Side-chain choices in a nanobody against a bacterial response regulatory domain

The starting design is a nanobody that lies across a helix of its target, a response regulatory domain-containing protein from Gammaproteobacteria. Every structure here is computed, and each verdict on binding is a prediction from a modelled interface, with nothing measured.

Target: MNRKLLVVEDNEYKRKRIIELIASNLVGWDIDECYSFNSAWQLISKNNYSVILLDMSLPTFDKTESEPGGAFRVFGGKELARKMSKRKITSKIIFVTQYKNFSDNTNSCSFDSLKSELLEEYYESCVGFILYSNTKSEWRDDLVTAISEVKQ

Starting nanobody: QVQLQESGGGLVQAGGSLRLSCTTSGRGFSDYTHSWFRQAPGEEREFVGAIFGDDGDTYYADSVKGRFTISRDNAKNTFYLQMNSLKTEDTAVYYCAAVRLRSRGNRVEPSLYWGQGTQVTVSS

Predicted starting complex, target first:
């Protein structure tokens, strides 16, 4: 029986490349996907995911032709990790982000400090913090390694 | 819709070389990410390496880096695993695989296809 993995990512191109990597490099995983803070929480609350690949910045709701997605949450991934901790959900979290800086244009070095904070505060659940790139490939090895190290 | 067939397996002495081929039927060969896996008796199937369809980049498991090379020939709908400096630990059934992604609205759906496998045996 395959283990379950959730990809939480609004950007279709990035999500495609993440799913492609998992499907082509790993066996034994069923992959689900979602595109917002709220849809992620609904899936996490109802399912037993071994691994969650989690973007830091997320819209509140899925965007549709009739629905604009609501407020953009720059630290939506951190908020989800906090909610999971409060509910004692034991899924492992790997953050996968495209940004070196996180803020509404106020901090230039926030990747390293955010990484340190999350690994320290959520040391039992946060098992990776990875910089994704459309143009560089180091994130591929890092992500596969992090997923492969998650034990049953 | 996609069928994969491995060839080139066999017996080789340690330190030797072997080249596996995987011929693909169906259309869209260059759009697929192609990968190799292997499975030794009593073990789980493990990743060996991949070549990505969109950028042609390659990625290898640590146990084979520097010894194995993946390539492909789009004109022949075939991709390859060149195995050099073979070790007895490389003995396994080798499987080729192909992944195609389809968008269905905003949802990305992978389709995974497997070959039947070819035995590689490395003797000391």
């Amino acid at each position: 029986m395959n283990r379950k993995l959730l990809v939480v990512e609004d950007n279709e191109y990035k999500r495609k490349r993440i799913i492609e990597l998992i499907a082509s490099n790993l066996v034994g995983w069923d992959i689900d996907e979602c595109y917002s803070f709220n849809s992620a929480w609904q899936l996490i609350s109802k399912n037993n995911y071994s691994v969650i690949l989690l973007d830091m910045s997320l819209p509140t709701f899925d965007k549709t032709e009739s629905e604009p997605g609501g407020a953009f949450r720059v630290f939506g991934g951190k908020e989800l990790a906090r909610k999971m901790s409060k509910r004692k959900i034991t899924s492992k979290i790997i953050f996968v982000t495209q940004y070196k800086n996180f803020s509404d244009n106020t901090n230039s070095c926030s990747f390293d400090s955010l990484k340190s904070e999350l690994l320290e505060e959520y040391y039992e659940s946060c098992v990776g913090f990875i910089l994704y790139s459309n143009t560089k490939s180091e994130w591929r090895d890092d992500l596969v390694t992090a997923i492969s190290e998650v034990k049953q | 819709q996609v069928q994969l067939q491995e060839s080139g397996g066999g017996l080789v002495q340690a330190g030797g070389s072997l080249r596996l081929s995987c011929t693909t039927s169906g259309r869209g060969f260059s759009d697929y990410t192609h990968s190799w896996f292997r499975q030794a008796p009593g073990e789980e199937r493990e990743f060996v390496g991949a070549i990505f369809g969109d950028d042609g980049d390659t990625y290898y498991a640590d146990s084979v880096k520097g010894r194995f090379t993946i390539s492909r020939d789009n004109a022949k709908n075939t991709f390859y695993l060149q195995m050099n400096s073979l070790k007895t630990e490389d003995t396994a059934v080798y499987y080729c695989a192909a992944v195609r992604l389809r968008s269905r609205g905003n949802r990305v759906e992978p389709s995974l296809y497997w070959g039947q496998g070819t035995q590689v045996t490395v003797s000391s």

Numbering is sequential along each chain and follows no antibody scheme. The nanobody's CDR1 and framework meet target Glu20, Ser24, Asn25 and Val27. CDR2 reaches Arg140 and Asp141 on a second target helix, while CDR3 extends to the target strand carrying Glu33. Each round mutates the best nanobody so far, the incumbent.

In CDR3, Arg107 rests against target Glu33. What does R107N do?

Prediction: Predicted affinity is much lower, and the variant cannot be placed reliably. A long, positive side chain probably suits this acidic neighbour better than a short amide.

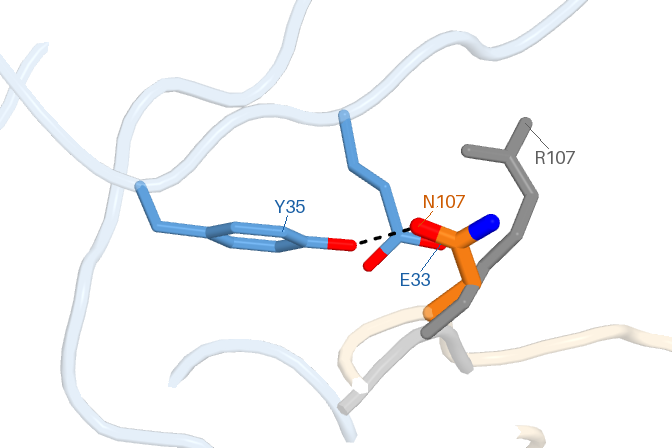
R107N beside target Glu33 and Tyr35, with the old side chain gray, the new one orange and target residues blue. Throughout, dashed lines are the polar contacts of just the one model drawn; a bond that most other predictions lack is treated as absent in the text.

Thr33 of CDR1 hydrogen-bonds to target Glu20 and touches Ser24. How does T33H fare?

Prediction: It comes out far behind, with an uncertain pose. Histidine can form hydrogen bonds, but its ring may not fit where the small hydroxyl does.

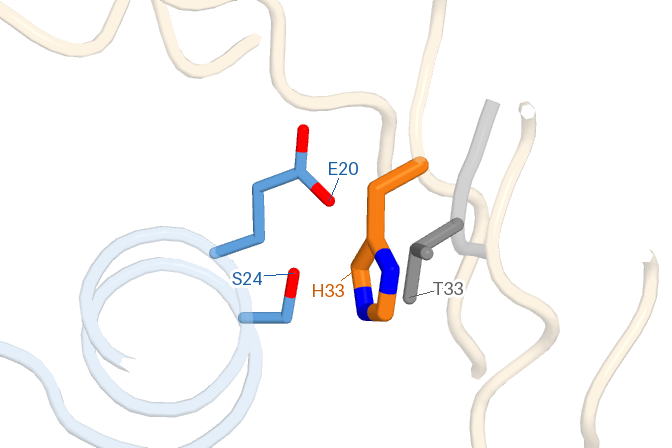
T33H with target Glu20 and Ser24.

Val108 in CDR3 leans on target Lys16 and Ile19, and its backbone hydrogen-bonds to Glu33. What follows from V108P?

Prediction: The variant is predicted to bind far worse, and no dependable pose emerges. Proline restricts the backbone and lacks an amide hydrogen, which may spoil the loop's fit against the strand.

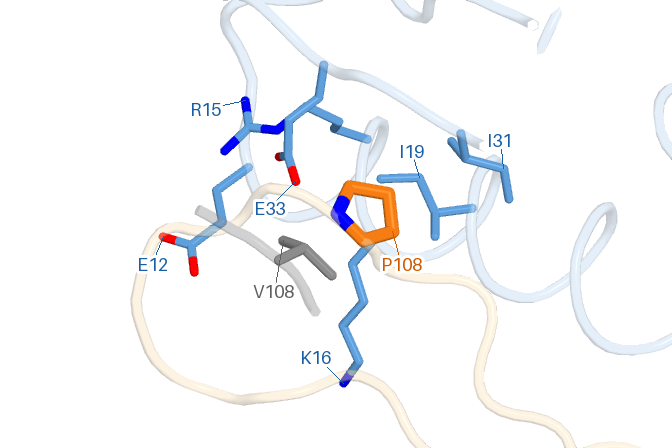
V108P laid onto the incumbent's pose, among target Glu12, Arg15, Lys16, Ile19, Ile31 and Glu33.

Phe52 of CDR2 sits against target Glu20, Leu21 and Arg140. What happens with F52I?

Prediction: The mutation is predicted to destabilize the complex greatly, leaving its geometry unclear. Hydrophobicity alone seems insufficient, perhaps because spanning the two helices takes a broad ring.

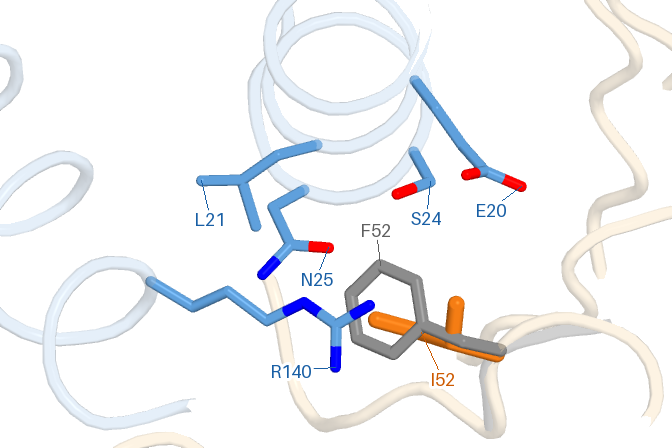
F52I on the incumbent's pose, with target Glu20, Leu21, Ser24, Asn25 and Arg140.

Leu112 in CDR3 only grazes target Ala23. Where does L112I land?

Prediction: It comes out behind, without a settled pose. So faint a contact does not explain the loss.

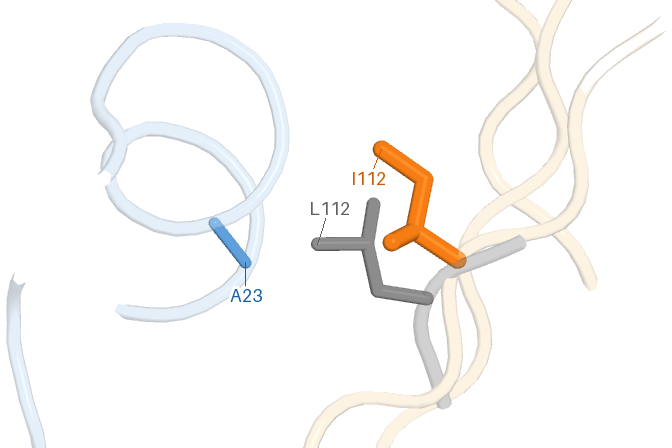
L112I near target Ala23.

Consider again the nanobody's Phe52, against target Glu20, Leu21 and Arg140. What does F52R bring?

Prediction: Predicted affinity is far lower, and the placement is unreliable. Arginine could pair with Glu20, but a charge beside Leu21 and Arg140 is probably a poor trade for the ring.

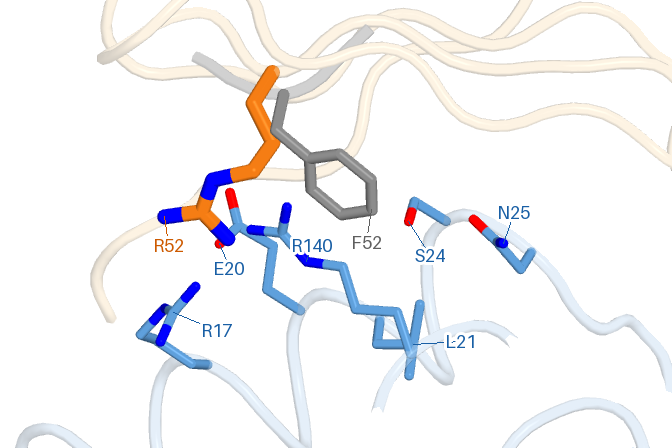
F52R on the incumbent's pose, with target Arg17, Glu20, Leu21, Ser24, Asn25 and Arg140.

Ser35 in CDR1 hydrogen-bonds to the backbone of target Ser24. What is the effect of S35M?

Prediction: This variant is predicted to bind much worse and has no clear pose. Methionine gives up the hydroxyl and likely crowds the helix.

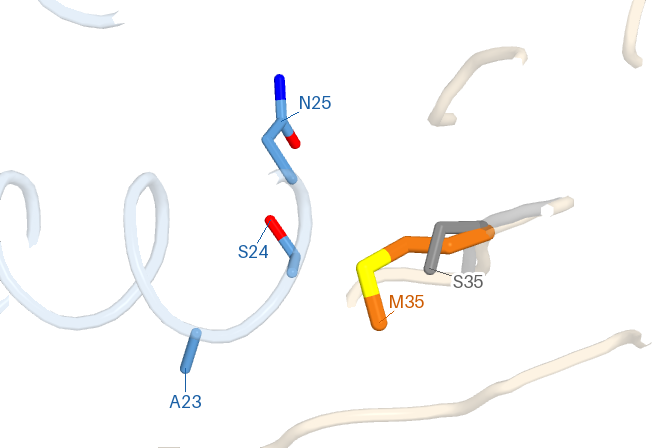
S35M on the incumbent's pose, beside target Ala23, Ser24 and Asn25.

F52K puts lysine where the nanobody's ring meets target Glu20, Leu21 and Arg140. How does it compare?

Prediction: Lysine comes out far behind, with no trustworthy placement. A thin, charged chain presumably cannot supply the ring's flat packing surface.

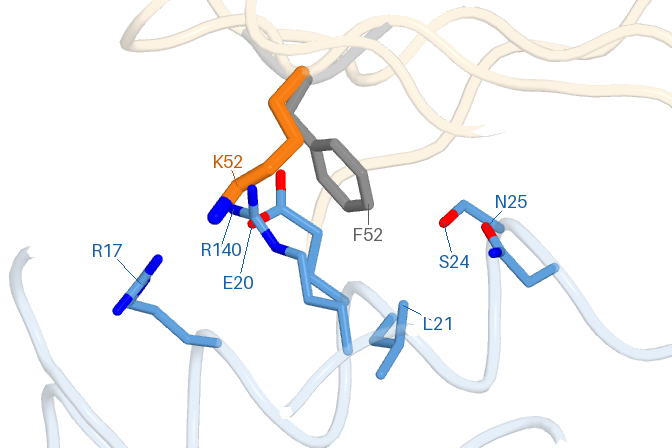
F52K on the incumbent's pose, with target Arg17, Glu20, Leu21, Ser24, Asn25 and Arg140.

R107S shortens the CDR3 side chain that lies against target Glu33. What should we expect?

Prediction: Predicted affinity is lower, and the pose is uncertain. Losing arginine's reach and charge may again be responsible, though the contacts do not explain why serine costs less than asparagine.

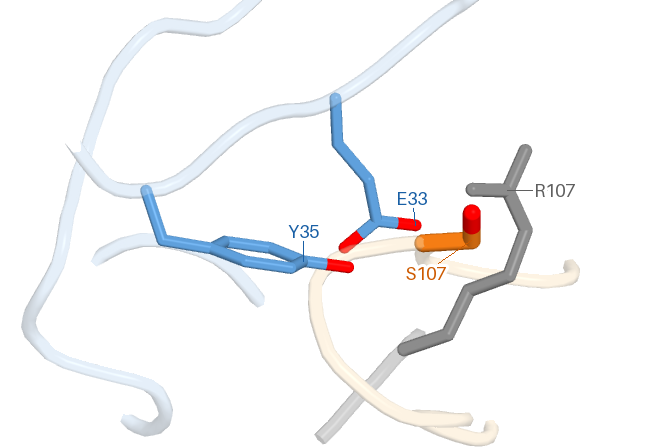
R107S on the incumbent's pose, near target Glu33 and Tyr35.

Val99 of CDR3 touches target Ala23 and Ser24. What does the extra carbon of V99L do?

Prediction: The variant is predicted to bind far better and becomes the incumbent. Leu99 keeps those contacts and also reaches target Glu20, which suggests that it fills space valine leaves empty along the helix.

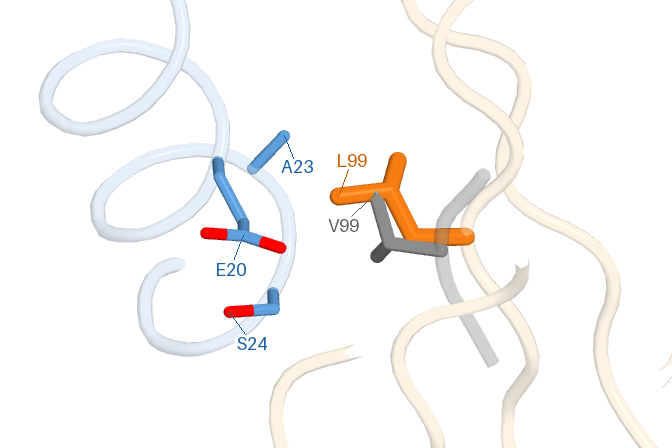
V99L with target Glu20, Ala23 and Ser24.

With Leu99 in place, the nanobody's Phe52 still meets target Glu20, Leu21 and Arg140. How does F52R fare in this round?

Prediction: It comes out far behind the new incumbent, again without a reliable pose. Added packing elsewhere apparently cannot make up for the ring.

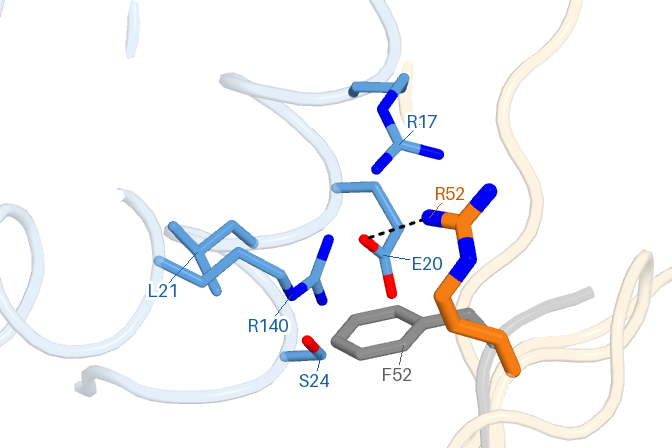
F52R with target Arg17, Glu20, Leu21, Ser24 and Arg140.

The nanobody's Thr33 touches target Glu20 and hydrogen-bonds to it. What about T33E?

Prediction: Glutamate is predicted to destabilize the complex severely, and the arrangement is unresolved. Repulsion from Glu20 is plausible, and the histidine result suggests that size matters too.

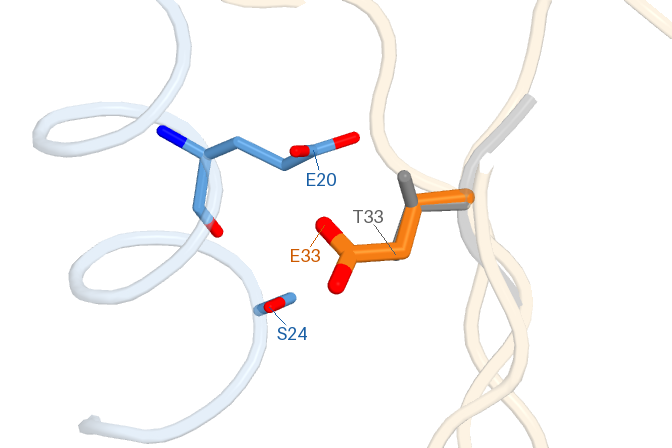
T33E on the incumbent's pose, with target Glu20 and Ser24.

Asp54 in CDR2 hydrogen-bonds to target Tyr13 in the incumbent. Which way does D54L go?

Prediction: Predicted affinity is higher, so Leu54 is carried forward with Leu99. The pose shifts, and leucine lies against target Tyr13, Lys16 and Arg17, while the backbones of nanobody Gly53 and Leu54 hydrogen-bond to target Glu20. Nanobody Asp57 gains a salt bridge to target Arg17, though the nanobody's Thr33 and Phe37 lose some packing. Leucine probably suits the tyrosine ring and the hydrocarbon stems of lysine and arginine, and removing a negative charge near Glu20 may also help.

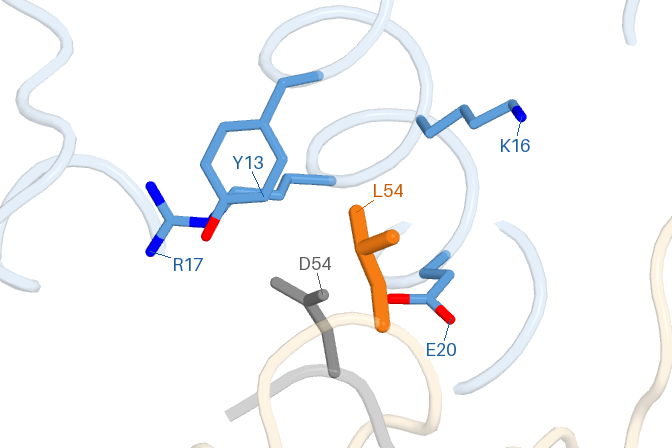
D54L with target Tyr13, Lys16, Arg17 and Glu20.

Leu101 of CDR3 covers target Ile19, Glu20 and Ala23. What comes of L101R?

Prediction: The variant is predicted to bind much worse, with no convincing pose. Despite Glu20, this patch is largely nonpolar, and burying a charge there is likely costly.

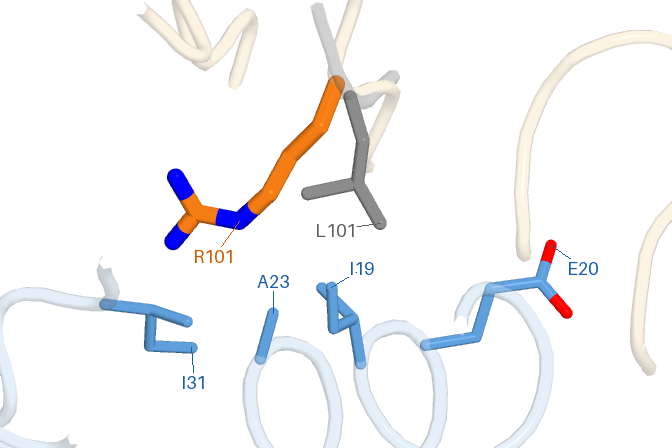
L101R on the incumbent's pose, with target Ile19, Glu20, Ala23 and Ile31.

Pro110 in CDR3 makes no consistent target contact in the incumbent. Does P110I change anything?

Prediction: It comes out ahead and is kept. Ile110 touches target Ile31, and nanobody Leu112 now meets target Val27. In CDR2, Asp55 gains a hydrogen bond to target Tyr13, while salt bridges from Asp55 to target Arg140 and from Asp57 to target Arg17 are lost. The added nonpolar contact, perhaps helped by a freer backbone, seems to outweigh those losses.

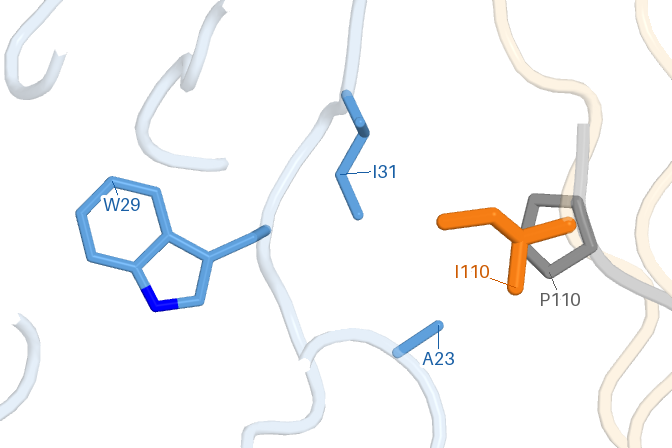
P110I with target Ala23, Trp29 and Ile31.

F52S sets a small hydroxyl where the nanobody's ring touches target Glu20, Leu21 and Arg140. What is the result?

Prediction: Predicted affinity is far lower. Ser52 hydrogen-bonds to target Glu20, but the ring's packing is gone, as is the backbone bond from nanobody Gly53 to Glu20. New contacts elsewhere in CDR2 apparently do not compensate.

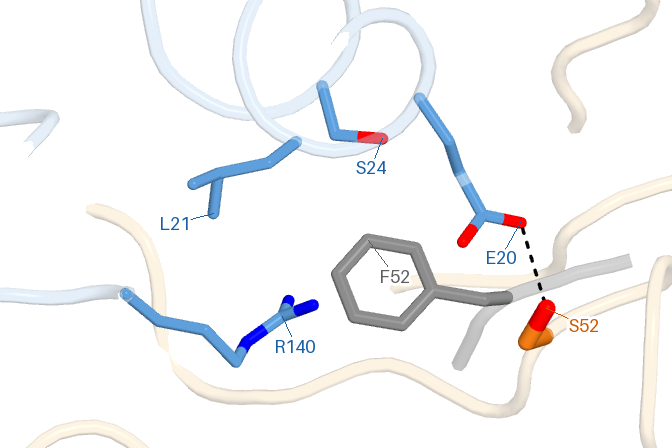
F52S with target Glu20, Leu21, Ser24 and Arg140.

Arg100 in CDR3 has no regular partner on the target. How does R100N compare?

Prediction: Predicted affinity is about the same, and the incumbent stays. Asn100 also finds no lasting contact, which probably explains the indifference.

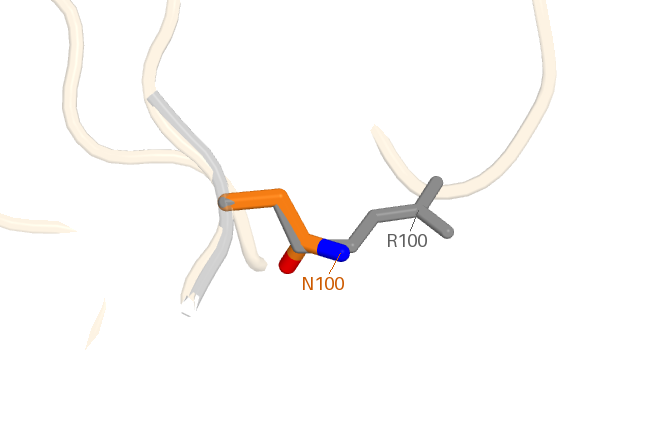
R100N, with no target residue near enough to draw.

The best design overall carries V99L, D54L and P110I. It is predicted to bind far better than the start, and its interface is modelled with confidence.

Final nanobody: QVQLQESGGGLVQAGGSLRLSCTTSGRGFSDYTHSWFRQAPGEEREFVGAIFGLDGDTYYADSVKGRFTISRDNAKNTFYLQMNSLKTEDTAVYYCAALRLRSRGNRVEISLYWGQGTQVTVSS

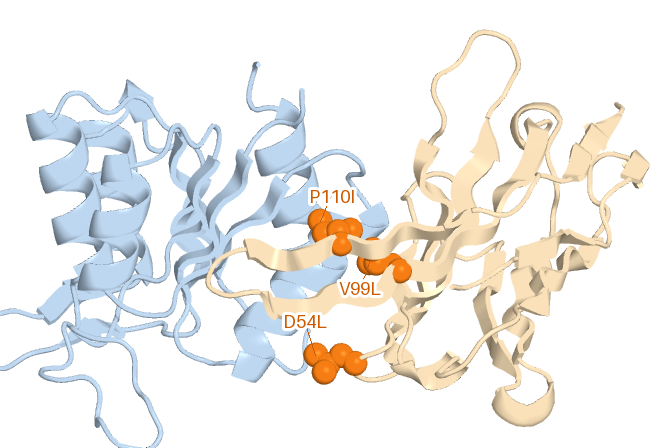
The whole final complex, with the target pale blue, the nanobody pale orange and side chains that differ from the start as orange spheres.

What, then, does this target want? The predictions favor nonpolar side chains along its helix: nanobody Leu54 against target Tyr13, Lys16 and Arg17, Leu101 against target Ile19 and Glu20, and Leu99 against target Ala23 and Ser24. The nanobody's Val108 and Ile110 extend that cover to the target strand at Ile31, and its aromatic Phe52 spans target Leu21 and Arg140.

They also favor small hydroxyl side chains at nanobody positions 33 and 35, and neutral hydrogen-bond donors around target Glu20. Arginine at nanobody position 107 and leucine at 112 do better than the alternatives tried, while position 100 tolerates asparagine. The changes to avoid, by these predictions, are giving up the ring at 52, adding bulk at 33 or 35, placing arginine at 101 and putting proline at 108.